# Antibody Fv variants against single-stranded DNA-binding protein

The target was single-stranded DNA-binding protein: MNETMVCAVGRVATQPVYREMASGPSARFRLAVTARYWDREKNMWTDGHTNFFTVWANRQLATNTAASLTVGEPVIVQGRLKVRTDVREGQSWTSADIDAVAIGHDLAWGTSAFRRRGKPETAPAPAQPEPNWETTQEGSSSPMDAPAQQPPEAAVLT

Starting Fv, numbered sequentially along each chain: VH: EVQLVQSGAEVKKPGSSVKVSCKASGYTFNRLSVHWVRQAPGQGLEWIGEILLHNDKTNYNQKFKDRATLTVDKSTSTAYMELSSLRSEDTAVYYCAREYFDYGTLRDSVIWGQGTLVTVSS VL: DIQMTQSPSSVSASVGDRVTITCKASQGILNQLAWYQQKPGKSPKLLIYAISTLASGVPSRFSDSGSGTDFTLTISSLQPEDFATYFCQQRRSSPVTFGGGTKVEIK

Structure prediction before any mutation:
Amino acid sequence: MNETMVCAVGRVATQPVYREMASGPSARFRLAVTARYWDREKNMWTDGHTNFFTVWANRQLATNTAASLTVGEPVIVQGRLKVRTDVREGQSWTSADIDAVAIGHDLAWGTSAFRRRGKPETAPAPAQPEPNWETTQEGSSSPMDAPAQQPPEAAVLT
Amino acid sequence: EVQLVQSGAEVKKPGSSVKVSCKASGYTFNRLSVHWVRQAPGQGLEWIGEILLHNDKTNYNQKFKDRATLTVDKSTSTAYMELSSLRSEDTAVYYCAREYFDYGTLRDSVIWGQGTLVTVSS
Amino acid sequence: DIQMTQSPSSVSASVGDRVTITCKASQGILNQLAWYQQKPGKSPKLLIYAISTLASGVPSRFSDSGSGTDFTLTISSLQPEDFATYFCQQRRSSPVTFGGGTKVEIK
């Protein structure tokens, strides 16, 4: 209907918090959006006002967000903006929330390695040979003694 | 300045229900989430569930799903936890805990209410 | 459910001692761990939210470390006000679960 769609460009300010909710996966983090401008008197880039948003991600976006983002990373968030202002005893508190539709790294500030989410296998179980059989072989090169290391690393096969 | 004030101790009979309140002061209640946790005498902490203030969605520990109800009255900044079909093993201190973003430190934080003793005895 | 196994269950220590408490998760929880202090008759108090983020007003003698499934809380020089029970909490998956607690007692 009359949703406010925004595109916010900023940095991850808090580590994403991830939870499995009854309604599916959920994740949140704070996004810091700082205006920067060239100050001709100082001949330098200068930070202006910073807006903080709580970014909410659901379902697969939540899982990918928790696996992909950490504090300080530059991101672009597209989603629906919700602003709430509450007043209690003369104090005013405002929160700005973005229900995210898409989240991505801002490539103006660095490179990113995209990994496609693996499709579920039709086979029922992962081929973990057994729950902890090659238990305690320090220095063993066997996949059974490493922390259940996957069969060849993803870099081995494409 | 953020404080969570819970309702007073209650003594209940088996089979009845209890509704514990948790009022926030100094902050709006509409920030992140409110959790409910209980601690039986001499025992550890047990999570009952949470309610997200953003969208009012609830998430319950499966152990309590059919007996616990979490609600929020945003006009009074008060969260409620109702537990039905009480038994003697439900005797515990019930806490509310609020997740919030601390603008002073720019970090997530948690504050707890003082606890509400619920005693279930015949 | 993710089980949190905390050890030791109790520690007798003197003022000035270094105290280390461990917490193991039954599966990976990333950085979704918190540490709490609880004194008798009081509610829990947040010490560390996520990895290495001290809560406001918490002294720097408290620190944590770890990743994946293995985590530690360290009190570098125990003070009289630090005698309490300490709990870890995982916040990655529902239900949220706590360690069994570690009671730090005066020797």

All structures and binding effects described here were predicted by computation, not measured.

## Light-chain loops and the heavy-chain H2 loop

The first design combined heavy-chain Arg107Glu with light-chain Leu30Asn and Arg91His, and was computed to be strongly unfavorable relative to the start. Heavy-chain Arg107 and light-chain Leu30 had only grazed the target, while light-chain Arg91 had sat near the like charges of target Arg19 and Arg28. The variant could not be placed reliably, and the old contacts did not explain why.

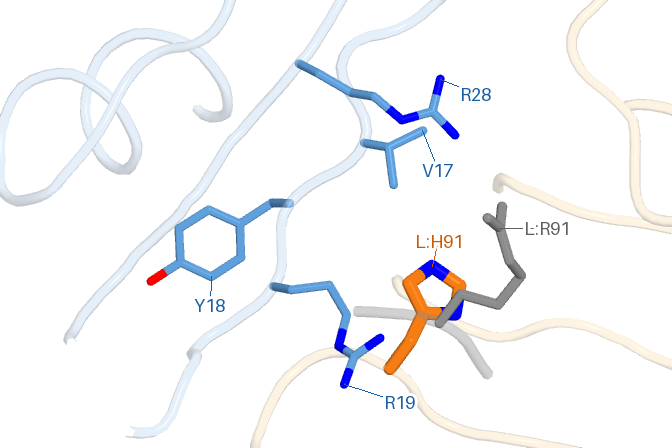
Light-chain Arg91His near target Tyr18, Arg19 and Arg28, with the old side chain gray, the new one orange and target residues blue. Dashes in these pictures mark polar contacts in a single prediction; only those that persist from model to model count as bonds in the text.

Heavy-chain Leu52Ile and Thr105Gly with light-chain Leu30Arg were computed to be favorable, and this design became the running best. Isoleucine kept leucine's hydrophobic packing against target Met21 and Trp56, glycine made no lasting contact, and arginine merely brushed target Ala66 and Ala67. Light-chain Gln32 lost a hydrogen bond, but light-chain Arg91 no longer lay near target Arg28, possibly easing repulsion.

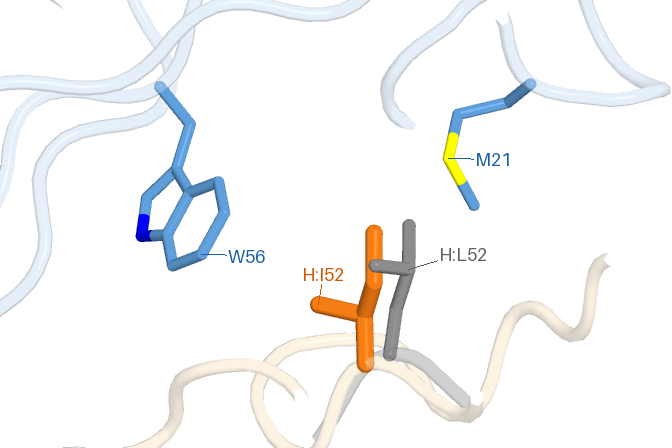
Heavy-chain Leu52Ile beside target Met21 and Trp56, with the old binder overlaid on the new pose.

Adding heavy-chain Phe29Tyr, Lys57Thr and Phe101Lys was computed to be highly unfavorable and left no dependable pose. Phe29 had made no stable contact, Lys57 had touched target Ser23, and Phe101 had rested on target Thr14 and Arg30. Replacing that ring with a positive charge beside an arginine may have contributed.

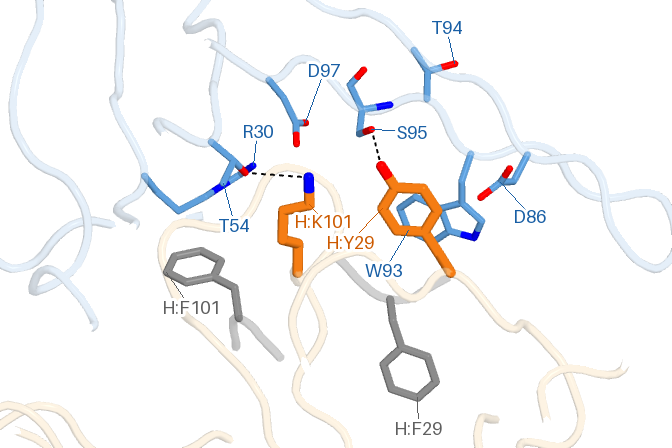
Heavy-chain Phe29Tyr and Phe101Lys with target Arg30, Thr54 and Trp93.

Heavy-chain Glu50Gln paired with light-chain Arg91Tyr was also computed to be strongly unfavorable, with the binding mode unresolved. Tyrosine removed a positive charge near target Arg19, but neutral glutamine could not preserve Glu50's salt bridge to that residue, plausibly the larger effect.

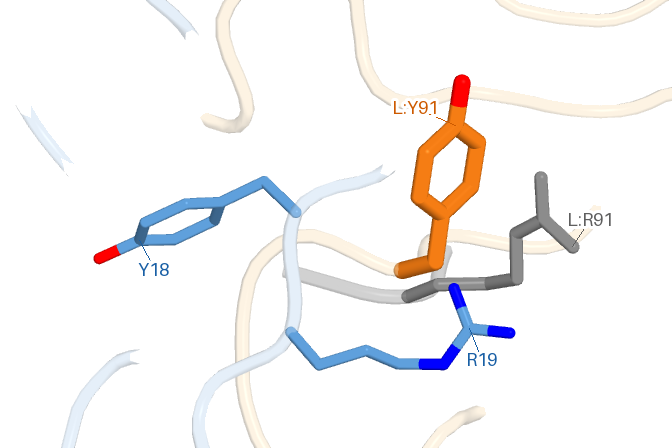
Light-chain Arg91Tyr near target Tyr18 and Arg19, overlaid on the earlier pose.

## The heavy-chain H3 loop and the target's arginines

Heavy-chain Glu99Asp and Tyr103Glu were computed to be roughly neutral and were not kept. The shorter aspartate retained the salt bridge to target Arg28 but lost the one to Arg19. Glu103 gave up tyrosine's hydrogen bond to target Arg30 and its packing on Phe52, suggesting that these contacts were dispensable here.

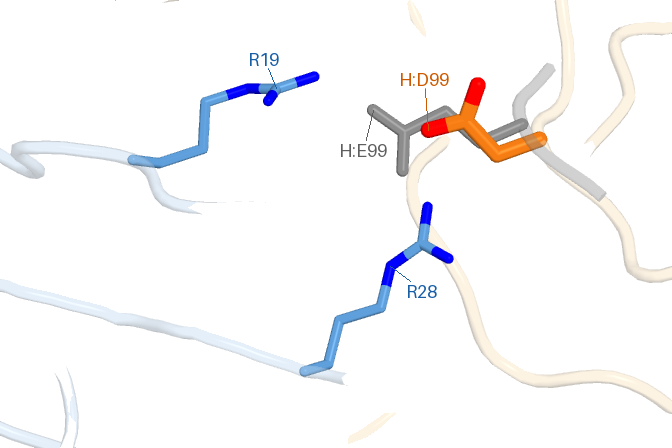
Heavy-chain Glu99Asp with target Arg19 and Arg28.

## The L1, H1 and H2 loops

A design carrying heavy-chain Phe29Arg and Lys57Val with light-chain Arg30Trp was computed to be favorable, and all three changes entered the running best. Where light-chain Arg30 had skimmed the surface, tryptophan lay against target Tyr18, Thr63 and Ala66, an uncharged patch suited to a broad ring. Heavy-chain Arg29 gained packing on target Trp93, and position 57 switched from target Ser23 to Met21. Elsewhere, heavy-chain His35 gained a hydrogen bond to target Arg19, while heavy-chain Tyr103 lost its contacts. The added packing probably helped, although no change was isolated.

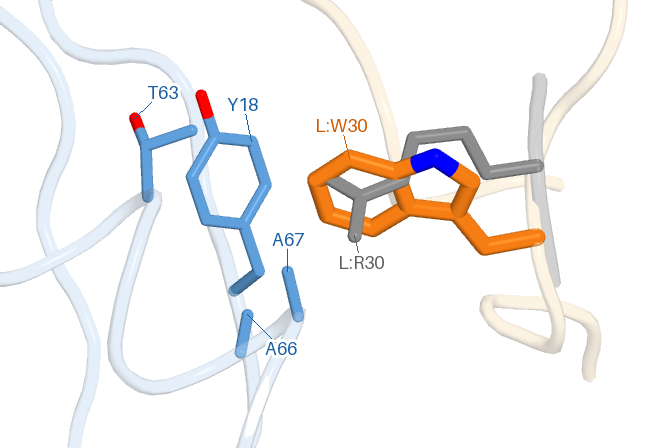
Light-chain Arg30Trp with target Tyr18, Thr63, Ala66 and Ala67.

The computed effect of heavy-chain Leu32Tyr and His35Asp with light-chain Trp30Thr was strongly unfavorable. The pose shifted, and none of the new side chains held a contact. Leu32's packing on target Arg28 and Trp56, His35's hydrogen bond and the tryptophan's packing all disappeared, and new light-chain backbone bonds apparently did not compensate.

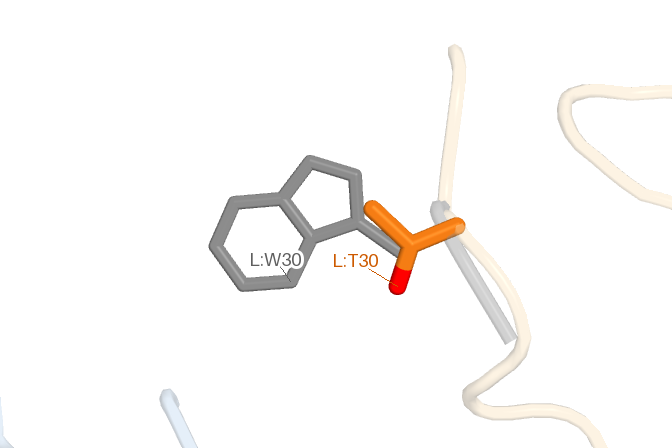
Light-chain Trp30Thr, with the old binder overlaid on the new pose and no target residue near enough to draw.

Heavy-chain Arg29Leu, Ile52Met and His54Ala were together computed to be highly unfavorable. Methionine preserved isoleucine's contacts, but leucine lost target Trp93. His54 had packed against target Trp56 and Asp97 and hydrogen-bonded to target Arg84 and Asp99, whereas the small, nonpolar alanine engaged none of them. Losing this network was a likely cost.

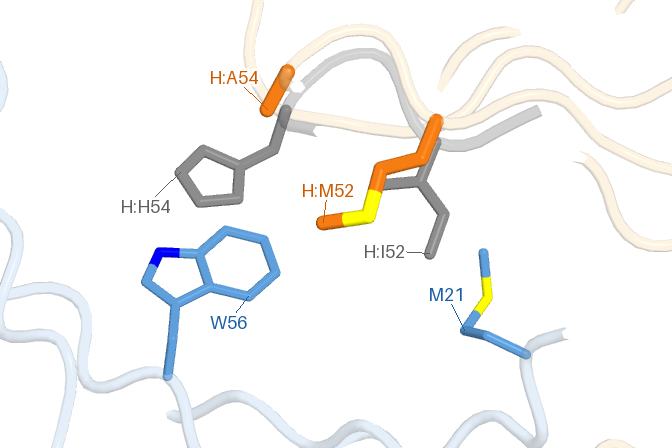
Heavy-chain His54Ala and Ile52Met with target Met21 and Trp56, the old binder overlaid on the new pose.

## Heavy-chain contacts across the target's strands

For heavy-chain Phe101Ser with Gly105Gln, the computed result was strongly unfavorable, and no reliable complex emerged. In the running best, Phe101 covered target Arg28, Arg30 and Thr54, and the Gly105 backbone hydrogen-bonded to target Arg30. Serine was probably too small to replace the ring, and glutamine may have disturbed the loop's fit.

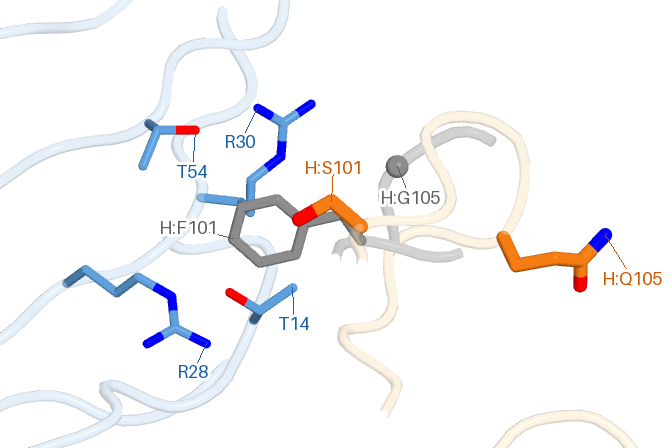
Heavy-chain Phe101Ser and Gly105Gln with target Thr14, Arg28, Arg30 and Thr54.

Heavy-chain Arg29Phe, Arg31Phe and Leu106Val were computed to be unfavorable, though less severely. Valine still met target Phe52, but Phe29 lost target Trp93, and Phe31 lost target Arg84. Removing Arg31 relieved a like-charge pairing with target Arg84, yet heavy-chain Lys74 now formed one. The lost packing may therefore have gone uncompensated.

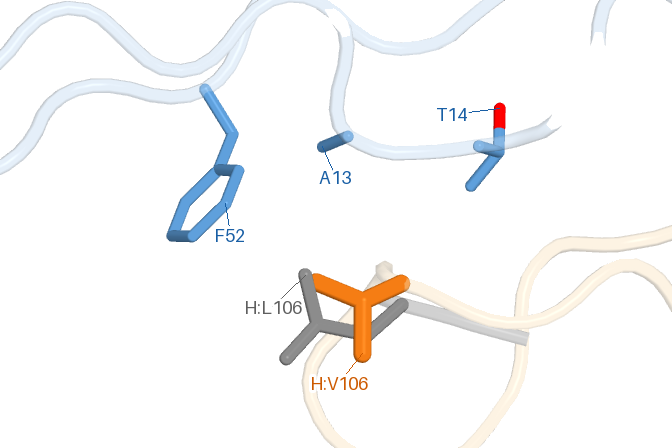
Heavy-chain Leu106Val beside target Ala13, Thr14 and Phe52.

The next design, heavy-chain Tyr27Phe, Leu32Val and His54Asp, was computed to be strongly unfavorable and had no trustworthy pose. Tyr27 had leaned on target Arg88 and Trp93, and Leu32 on target Arg28 and Trp56. Their replacements were conservative, whereas aspartate at position 54 would bring negative charge toward target Asp97 and Asp99, a plausible source of repulsion.

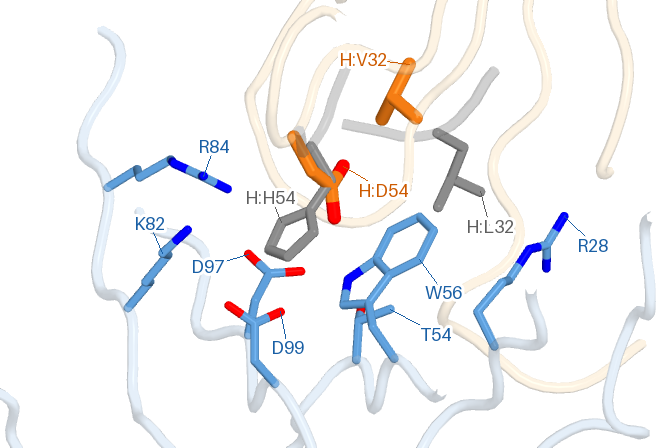
Heavy-chain His54Asp and Leu32Val overlaid on the earlier pose, with target Arg28, Trp56, Arg84, Asp97 and Asp99.

Combining heavy-chain Tyr27Asp and His54Asp with light-chain Ser94Tyr was likewise computed to be highly unfavorable. Its placement was uncertain, but it removed the ring that had met target Trp93 and added bulk where serine had touched target Glu20. The recurring loss of heavy-chain His54 again suggested that this residue mattered.

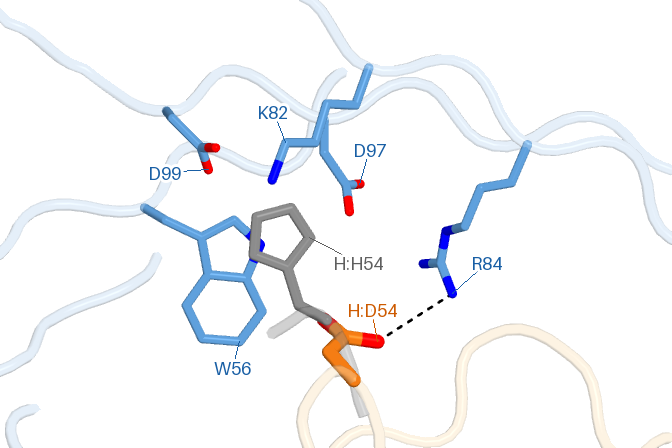
Heavy-chain His54Asp among target Trp56, Lys82, Arg84, Asp97 and Asp99.

## The region around target Tyr18 and Arg19

Heavy-chain Asn30Val, Thr58Val and Glu99Leu were computed to be strongly unfavorable, without a settled pose. Asn30 and Thr58 had made little or no contact, while Glu99 had formed salt bridges with target Arg19 and Arg28. Putting a hydrocarbon in place of that acid seemed the likeliest cause.

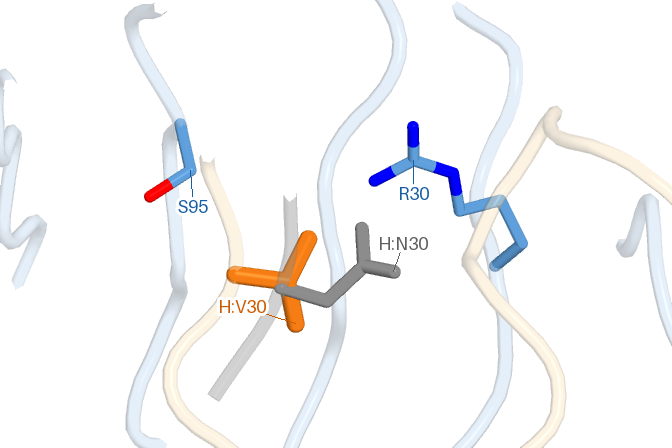
Heavy-chain Asn30Val overlaid on the earlier pose, with target Arg30 and Ser95.

Heavy-chain Val57Lys with light-chain Arg91His was computed to be favorable, and both changes joined the running best. The restored lysine exchanged valine's packing on target Met21 for a hydrogen bond to target Asn58. Histidine, usually uncharged, packed against target Arg19, which arginine had presumably repelled. Heavy-chain Thr58 gained a backbone hydrogen bond to target Ala22, and light-chain Tyr49 engaged target Val17 and Arg19. Arg91His had also appeared in the first design, so that outcome probably reflected its companion changes or the different background.

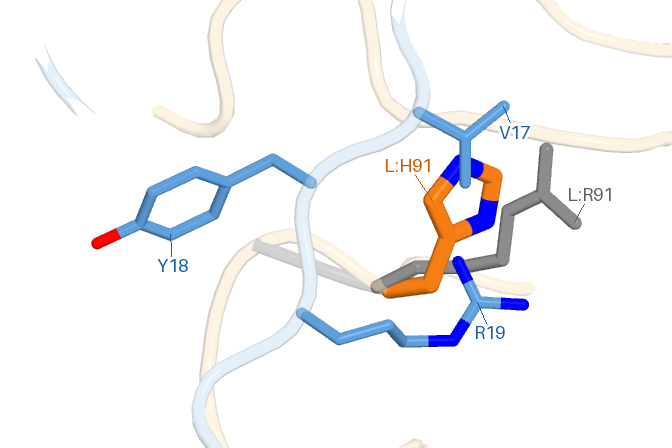
Light-chain Arg91His beside target Val17, Tyr18 and Arg19.

With heavy-chain Arg31Phe and Gly105Thr plus light-chain Trp30Arg, the computed effect was strongly unfavorable, and the pose moved. Heavy-chain Arg31 had formed a salt bridge to target Asp86 and a hydrogen bond to target Ser95; phenylalanine only rested on target Arg88. Threonine lost glycine's backbone bond to target Arg30. The light-chain arginine bonded to the backbone of target Ala66, apparently a poor exchange for tryptophan's broad packing.

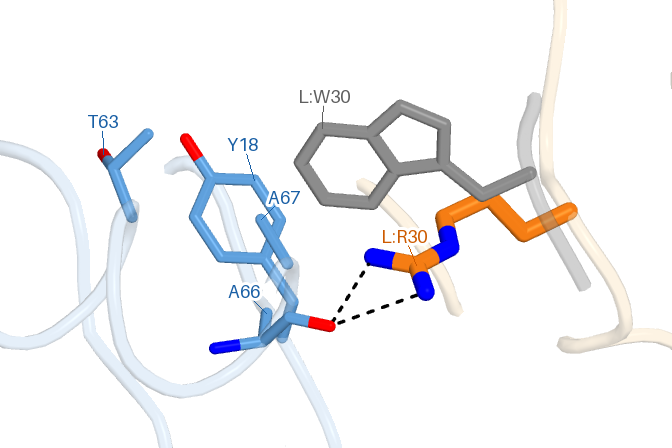
Light-chain Trp30Arg with target Tyr18, Thr63, Ala66 and Ala67.

Heavy-chain Glu99Trp and light-chain Ser94Arg were computed to be highly unfavorable and yielded no credible pose. Ser94 had only grazed target Glu20. Tryptophan, like leucine earlier, removed the acid facing target Arg19 and Arg28, which probably mattered more.

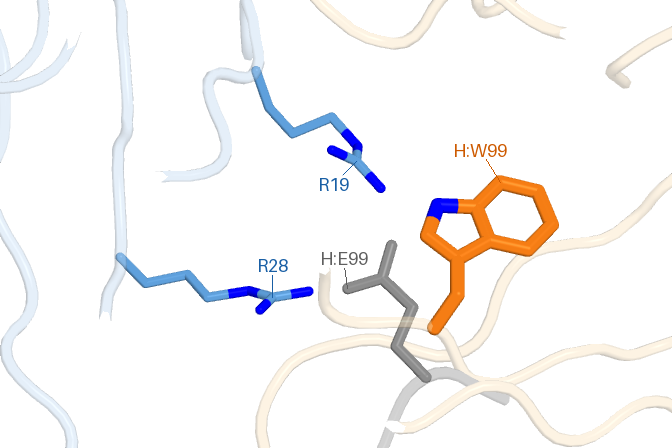
Heavy-chain Glu99Trp overlaid on the earlier pose, with target Arg19 and Arg28.

## The whole interface

The best design overall carried heavy-chain Phe29Arg, Leu52Ile and Thr105Gly with light-chain Leu30Trp and Arg91His. It was computed to be far more favorable than the start, with a confidently predicted interface.

Its sequence was: VH: EVQLVQSGAEVKKPGSSVKVSCKASGYTRNRLSVHWVRQAPGQGLEWIGEIILHNDKTNYNQKFKDRATLTVDKSTSTAYMELSSLRSEDTAVYYCAREYFDYGGLRDSVIWGQGTLVTVSS VL: DIQMTQSPSSVSASVGDRVTITCKASQGIWNQLAWYQQKPGKSPKLLIYAISTLASGVPSRFSDSGSGTDFTLTISSLQPEDFATYFCQQHRSSPVTFGGGTKVEIK

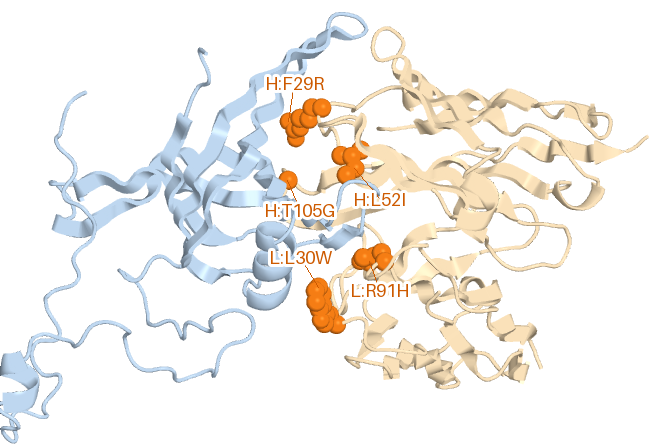
The final complex, with the target pale blue, the binder pale orange and side chains that differ from the start as orange spheres.

The predictions favored a binder that met target Arg19 and Arg28 with acids at heavy-chain positions 50, 99 and 108, though 108 was never varied. Aspartate appeared tolerable at 99, and histidine seemed to suit nearby light-chain 91 better than arginine. They also favored rings at three sites: light-chain Trp30 on the target's Tyr18 patch, heavy-chain Phe101 across target Arg28 and Arg30, and heavy-chain His54 bonding to target Arg84 and Asp99. On the heavy chain, aliphatic Leu32 and Ile52 covered target Trp56, Tyr27 and Arg29 met target Trp93, Arg31 paired with target Asp86, and Gly105 offered its backbone to target Arg30.

Because changes always came in groups, these preferences remained inferences. The predictions argued against neutralizing heavy-chain 50 or 99, putting alanine or an acid at heavy-chain 54, enlarging heavy-chain Gly105, or giving up the rings at heavy-chain 101 and light-chain 30.